Q: The target is the DUF5666 domain-containing protein from Planctomycetaceae bacterium.

Target sequence: MKNRRVFLGTVLSLAGVCLLSDVRIADAKGGGTVTEISLSPVGGARGKGKAKYKVAGSERELQIEAELGRSLRGVSVQFLVNSNVVATLTTDAFGKVGFSANTKEGANVPNISPGTVVQVKRTGGAVLLQGTF

Starting minibinder: MRPLTKFEALEAMREFIERKGYKGVKASIAFQDGRWLLKVESLSKEALRRIAREVKEDFKRRGVKRLGIVQSGPLSTLEYEVNQ

In silico complex, binder last:
């Protein structure tokens, strides 16, 4: 008997994760749309995160959150969008950090399109979490 | 209009904070990621969002680029990229 779960899981991970499990689209509060992706561990890292992109009329908002666990408390990490650093920040006592930018507050929020990659990395180190819009 | 230097931007922000009566809000300059940042820290993210909206047009005209708000524990920091 062949292990069909392993084979099917591998295929679904390549196709299914790219199509469904990494992106959510919902109505935004106050009108418009919100697209949300999960940020998943890479390279044996632990933790989780999410990125949300809101479009409502002329408003655009980007939010990025990461939960890296208590073992990564008090460390410097970076959020990247398509390899550009958008924030450098220190994790709290629970290994958590957040970032937000909104055009209504004067931020230059890049257009987020399918294929945009969001990463969380250790400053000067490896990528810990990644997701793709 | 001529872009503000980093210390002109700092002074403009500090003057705004004092004039508007914001409490518990501190502004500073830091060199980070190869660029100069104006950092505005508060325990109130909402105060920082209000500040950002109120200075938006003036800072835009004067070459101060808004980056975003970062959060770590109870502290929020509004960040701008500023000129040398």
């Amino acid at each position: 008997m062949k292990n069909r779960r392993v084979f099917l899981g591998t295929v679904l991970s390549l196709a299914g994760v790219c199509l469904l499990s990494d992106v959510r689209i919902a109505d935004a509060k106050g009108g418009g749309t919100v697209t949300e992706i999960s940020l998943s561990p890479v390279g044996g890292a632990r933790g989780k995160g999410k990125a949300k992109y809101k479009v409502a009329g002329s408003e655009r908002e980007l939010q990025i959150e990461a939960e890296l666990g208590r073992s990564l408390r008090g460390v410097s990490v970076q959020f990247l969008v398509n390899s550009n650093v958008v924030a450098t920040l220190t994790t709290d006592a629970f290994g958590k950090v957040g970032f937000s930018a909104n055009t209504k507050e004067g931020a230059n929020v890049p257009n987020i399109s399918p294929g945009t990659v969001v990463q969380v990395k250790r400053t000067g180190g490896a990528v810990l979490l990644q997701g793709t819009f | 209009m001529r872009p503000l230097t980093k210390f002109e931007a700092l002074e403009a922000m500090r003057e705004f904070i004092e004039r508007k009566g914001y409490k518990g809000v501190k502004a500073s300059i830091a060199f980070q990621d190869g660029r100069w940042l104006l950092k505005v820290e508060s325990l109130s993210k909402e105060a920082l969002r209000r500040i950002a909206r109120e200075v938006k047009e003036d800072f835009k005209r004067r070459g101060v680029k808004r980056l975003g708000i970062v959060q770590s524990g109870p502290l929020s920091t509004l960040e701008y990229e500023v000129n040398q």

A: Every structure and binding effect described here is computed, and none is measured.

Q: The first candidate is I69->S, in the binder's third strand, where I69 forms a backbone hydrogen bond with target S100. What happens?

A: Predicted affinity increases, and this becomes the incumbent. S69 keeps the backbone bond. Elsewhere, binder Q32 gains a hydrogen bond to the backbone of target T88, while binder R49 loses its packing on target E105 and R53 its salt bridge to it. A small polar side chain may fit this strand pairing more easily, though the contacts do not settle the reason.

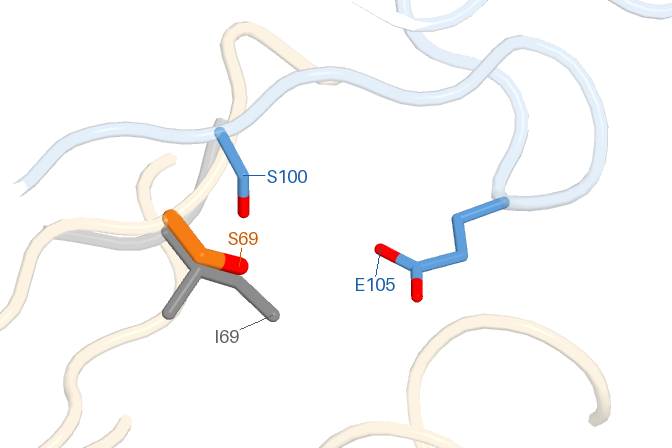
I69->S is shown with target S100 and E105, with the old side chain in gray, the new one in orange and target residues in blue. The close-ups each come from a single predicted structure, whose polar contacts are dashed; only those that persist from model to model count as bonds in the text.

Q: What about R49->E + R66->Q? Binder R49, in the second helix, grazes target E105. R66, in the third strand, forms a salt bridge with E105 and packs against target G106 and A107.

A: This is a far poorer predicted binder, with no reliable placement on the target. Removing both positive charges and adding a negative one near E105 could be unfavorable, but neither mutation can be blamed individually.

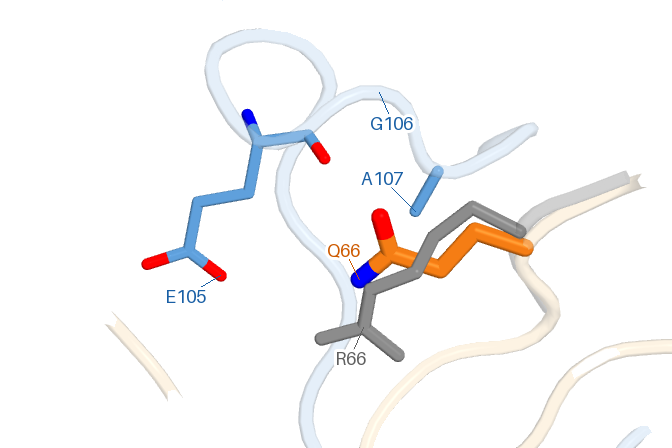
R66->Q is shown with target E105, G106 and A107.

Q: Binder L67, in the third strand, only brushes target F99, A101 and A107. How does L67->A fare?

A: It ranks far worse. Alanine brushes the same residues, so the contacts do not explain the drop. The larger hydrophobic side chain may support the binder's own fold and hold this strand in position.

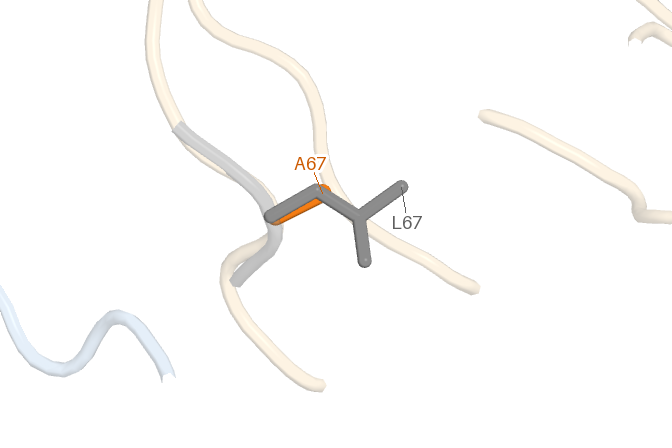
L67->A is shown, with no target residue near enough to draw.

Q: Next is R53->K + E79->K. Binder R53, in the second helix, packs against target E105, close to the like charge of target K104. E79, in the fourth strand, grazes target T88.

A: The modelled interface deteriorates sharply. K53 has no stable target contact. K79 hydrogen-bonds to the backbone of T88, while binder Q32 loses its bond there. Lysine may be a poor substitute for arginine's broad, flat tip against E105, but the charge reversal at 79 could also be responsible.

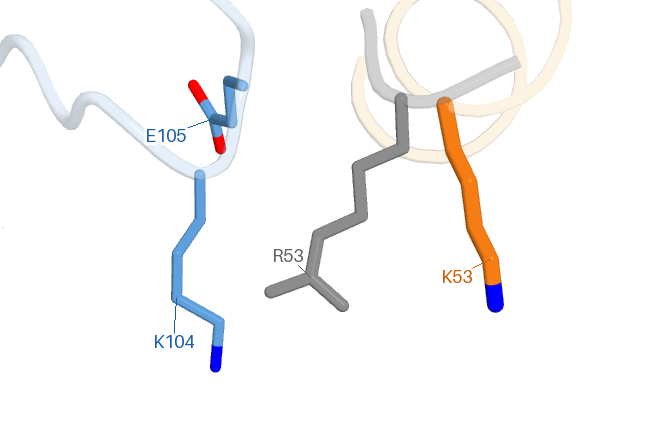
R53->K is shown with target K104 and E105.

Q: And K56->A + R66->N? Binder K56, in the second helix, hydrogen-bonds to the backbone of target K104 and packs against E105 and G106. R66 has its salt bridge to E105 and lies against G106 and A107.

A: The pair gives a better predicted binder and becomes the incumbent, carrying S69 along. A56 only skims E105 and G106. N66 still packs against G106 and A107, hydrogen-bonds to the backbone of E105, and pairs its own backbone with that of target N108. Binder R49 packs on E105 again. Shorter side chains may let this target loop settle closer, although the two mutations' contributions cannot be separated.

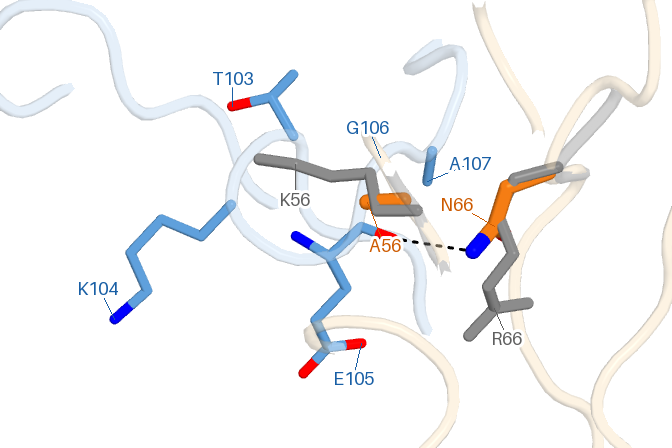
R66->N and K56->A are shown with target T103, K104, E105, G106 and A107.

Q: What does A47->V + V70->T do? Binder A47, in the second helix, has no stable target contact, and V70, in the third strand, packs against target L89.

A: It ranks about level, so the incumbent stays. V47 likewise makes no lasting contact, T70 still rests on L89, and the backbone of binder G73 gains a hydrogen bond to target D92. That extra bond brings no evident benefit.

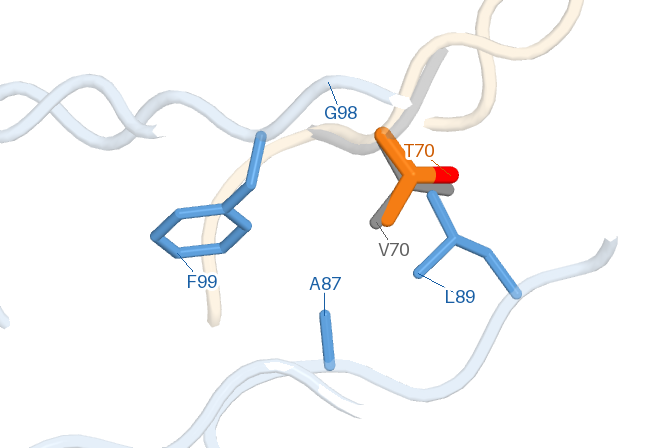
V70->T is shown with target A87, L89, G98 and F99.

Q: What about V70->T alone, again replacing the valine that rests on target L89?

A: Predicted affinity is essentially unchanged, and the valine stays. Threonine keeps the packing on L89. Both side chains are small and branched, so shape may matter more here than a wholly nonpolar surface.

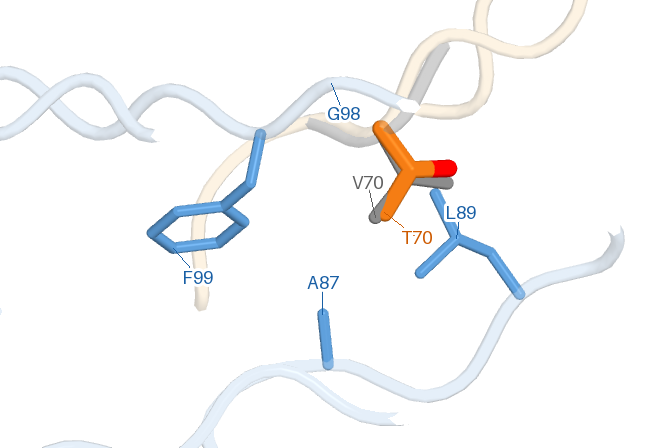
V70->T on its own is shown with target A87, L89, G98 and F99.

Q: Next is D33->Y + S72->H. Binder D33, in a loop, hydrogen-bonds to target Q78 and T88. S72, in the third strand, hydrogen-bonds to the backbone of target T90.

A: The modelled interface holds about steady, and neither mutation is kept. Y33 trades the hydrogen bonds for packing on T88. H72 keeps the bond to T90 and packs against T90 and D92. Binder R49 gains a salt bridge to target E61 and A56 packs on E105, while N66 loses its backbone bond to N108. The gains and losses may cancel.

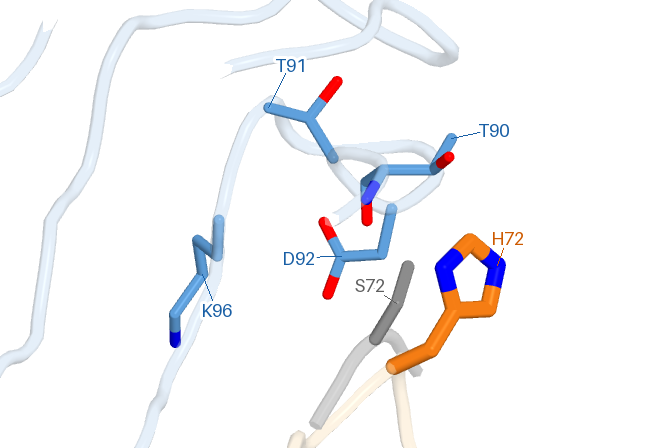
S72->H is shown with target T90, T91, D92 and K96.

Q: How does N66->H + S72->L compare? Binder N66 bonds to the backbones of target E105 and N108 and packs against G106 and A107, while S72 bonds to the backbone of target T90.

A: Predicted affinity decreases greatly. H66 keeps the packing and the N108 bond, but now only rests against E105. L72 packs on T90 and D92 with no hydrogen bond. Binder S69 gains a bond to target S100, and D33 loses its bond to Q78. Giving up polar anchors at both ends of the strand is a plausible cause, with each mutation's share unknown.

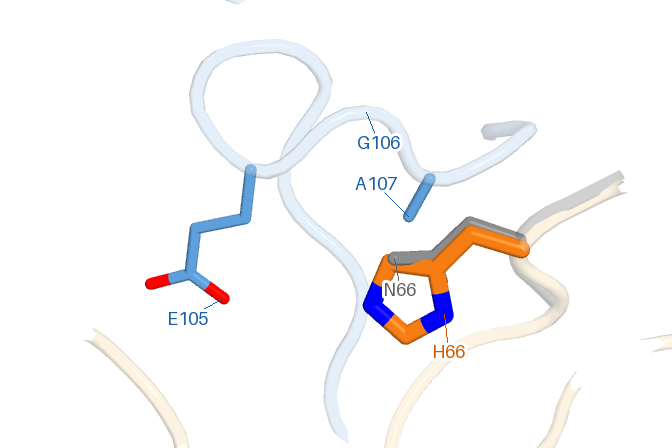
N66->H is shown with target E105, G106 and A107.

Q: Binder P74 sits in a loop without lasting target contact. What comes of P74->S?

A: The ranking hardly moves, and the proline stays. S74 makes no stable contact either. Hydrogen bonds appear from binder S69 to target S100 and from the backbone of binder G73 to target D92, but they apparently add little.

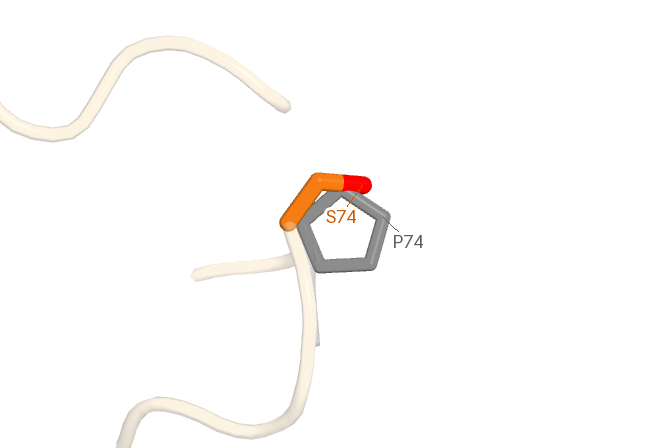
P74->S is shown, with no target residue close enough to appear.

Q: And F7->N, in the binder's first helix, where the phenylalanine has no stable contact with the target?

A: It is a comparable predicted binder and is not carried forward. N7 also stays out of the interface, which probably explains why such a large chemical change matters so little.

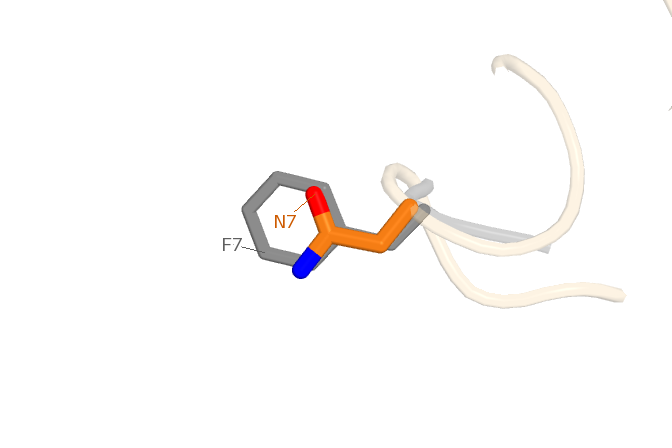
F7->N is shown, with no target residue within drawing range.

Q: What happens with S72->V, replacing the binder serine that bonds to the backbone of target T90?

A: It ranks worse. V72 packs against target D92 but has no hydroxyl to bond with T90. Binder D33 loses its bond to Q78 and N66 its bond to N108, while R49 gains a salt bridge to E61. The position seems to prefer a hydrogen bond donor: serine and histidine both make the T90 bond, whereas valine and leucine lack it and appear in poorer predicted binders.

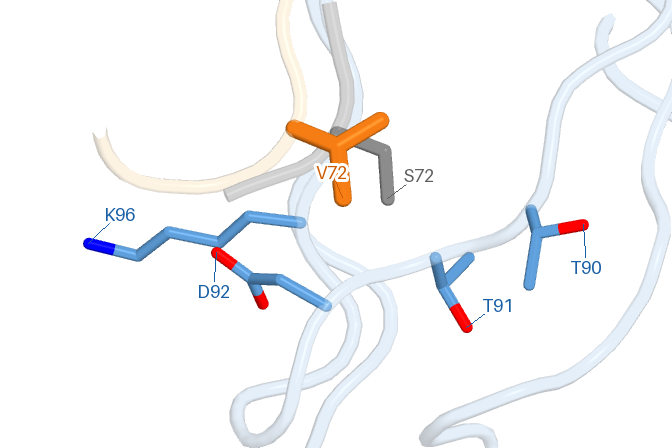
S72->V is shown with target T90, T91, D92 and K96.

Q: Next is N66->Y. The binder's asparagine bonds to the backbones of target E105 and N108 and lies against G106 and A107.

A: The modelled interface deteriorates. Y66 packs against E105, G106 and A107 but makes neither hydrogen bond. Binder R49 loses its packing on E105, while the G73 backbone gains a bond to target D92. A ring probably cannot replace a short amide that reaches the target's backbone, which also fits the histidine result.

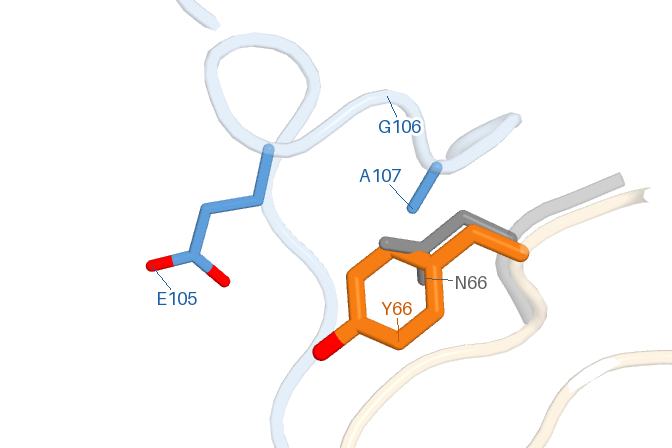
N66->Y is shown with target E105, G106 and A107.

Q: What about L67->Y + S69->P, both in the binder's third strand? L67 brushes target F99 and A101, and S69 pairs its backbone with target S100.

A: This ranks far worse, and the binder has no dependable modelled position on the target. Proline lacks a backbone NH and distorts strands, so it may disrupt the pairing with S100. Tyrosine could also crowd position 67, and the two effects cannot be told apart.

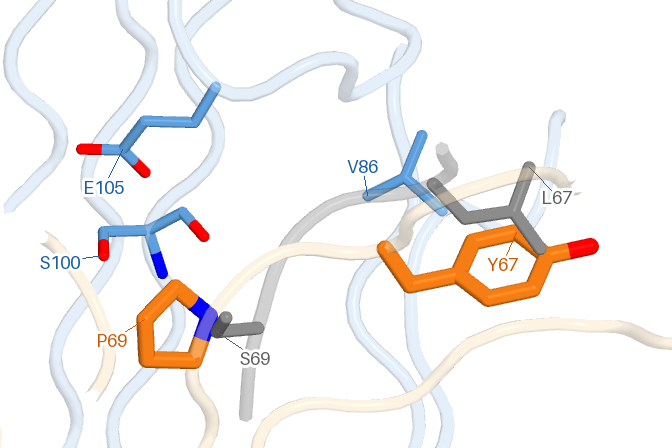
L67->Y and S69->P are shown with target V86, S100 and E105.

Q: How does L67->I fare, starting from the same light contact with target F99 and A101?

A: Predicted affinity stays about the same, and the leucine remains. I67 lightly touches target V86, F99, A101, A107 and N108. Since isoleucine is tolerated and alanine is not, aliphatic bulk of about leucine's size seems to be what counts.

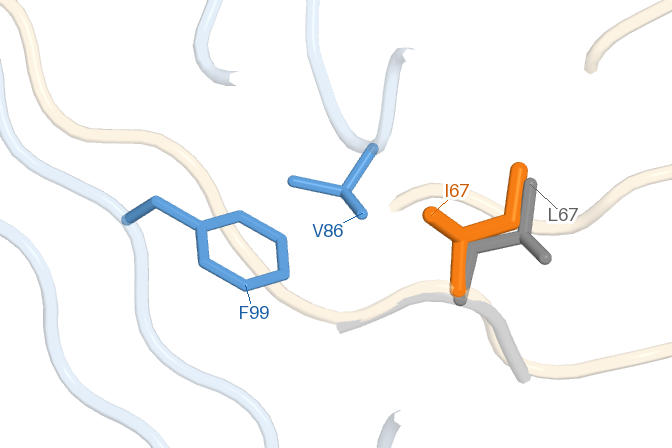
L67->I is shown with target V86 and F99.

Q: Binder E79, in the fourth strand, grazes target T88. What does E79->T do?

A: It ranks alongside the incumbent, which stays. T79 has no stable target contact. Binder R49 gains a salt bridge to target E61, while D33 loses its bond to Q78 and N66 its bond to N108. The glutamate thus looks dispensable, as do those two bonds, though this does not show that lysine at 79 is harmless.

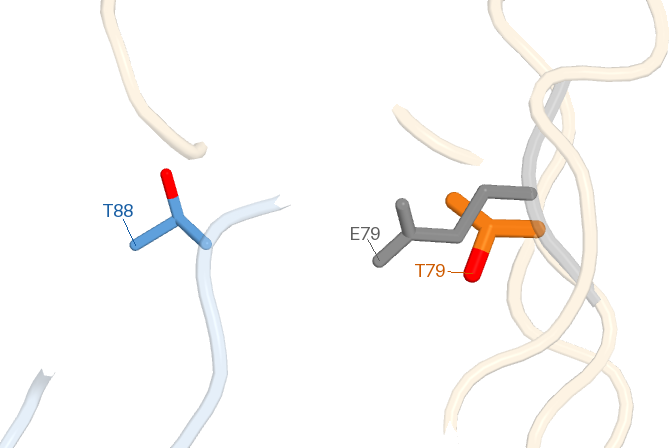
E79->T is shown with target T88.

Q: And G68->F? This glycine in the binder's third strand skims target F99, S100, A101 and A107.

A: The result is a much poorer predicted binder. F68 packs against target A87, L89 and F99, but binder D33 loses its bond to Q78, N66 its bond to N108, and Q71 its packing on target G98. The ring probably acts as a wedge where the two chains need to lie close.

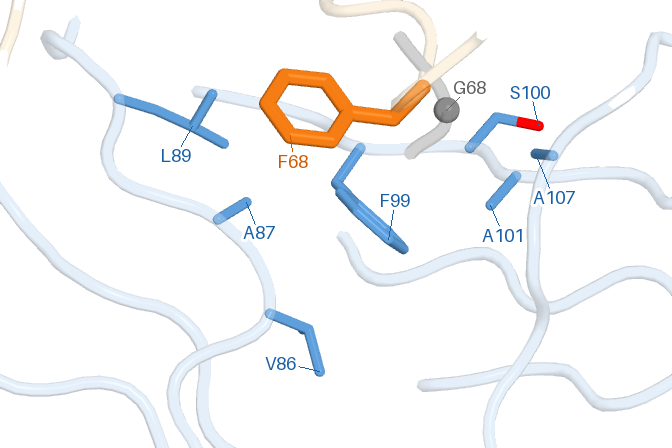
G68->F is shown with target V86, A87, L89, F99, S100, A101 and A107.

Q: Which design is best overall?

A: The incumbent carrying K56->A + R66->N + I69->S. It ranks far better than the starting design, and its interface is predicted with confidence.

Final sequence: MRPLTKFEALEAMREFIERKGYKGVKASIAFQDGRWLLKVESLSKEALRRIAREVAEDFKRRGVKNLGSVQSGPLSTLEYEVNQ

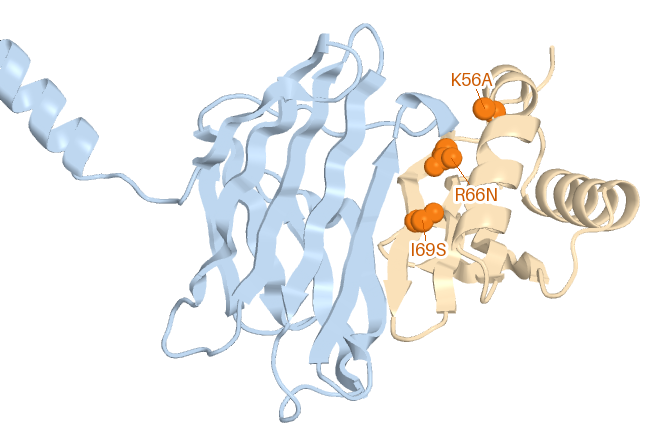
The whole final complex is shown with the target in pale blue, the binder in pale orange and the side chains that differ from the start as orange spheres.

Q: What does this target want from a binder?

A: The predictions favor a closely fitting strand, with binder S69 and Q71 pairing their backbones with target S100 and G98. Along it, they favor glycine at 68, serine over isoleucine at 69, leucine or isoleucine at 67, and valine or threonine at 70 against target L89.

They also favor polar anchors at both ends: asparagine at 66 for the backbone of target E105, alongside alanine at 56, and a donor such as serine at 72 for the backbone of target T90. Binder R49, A52 and R53 pack around E105, with R53 forming a salt bridge, so both arginines look worth keeping, though neither is changed alone. Binder Q32 and D33 add contacts around target T88, while positions 7, 47 and 74 appear tolerant.

The predictions argue against rings at 66 or 68, alanine at 67 and purely nonpolar side chains at 72. Proline at 69, glutamate at 49 and lysine at 53 or 79 are also suspect, on the evidence of paired mutations only.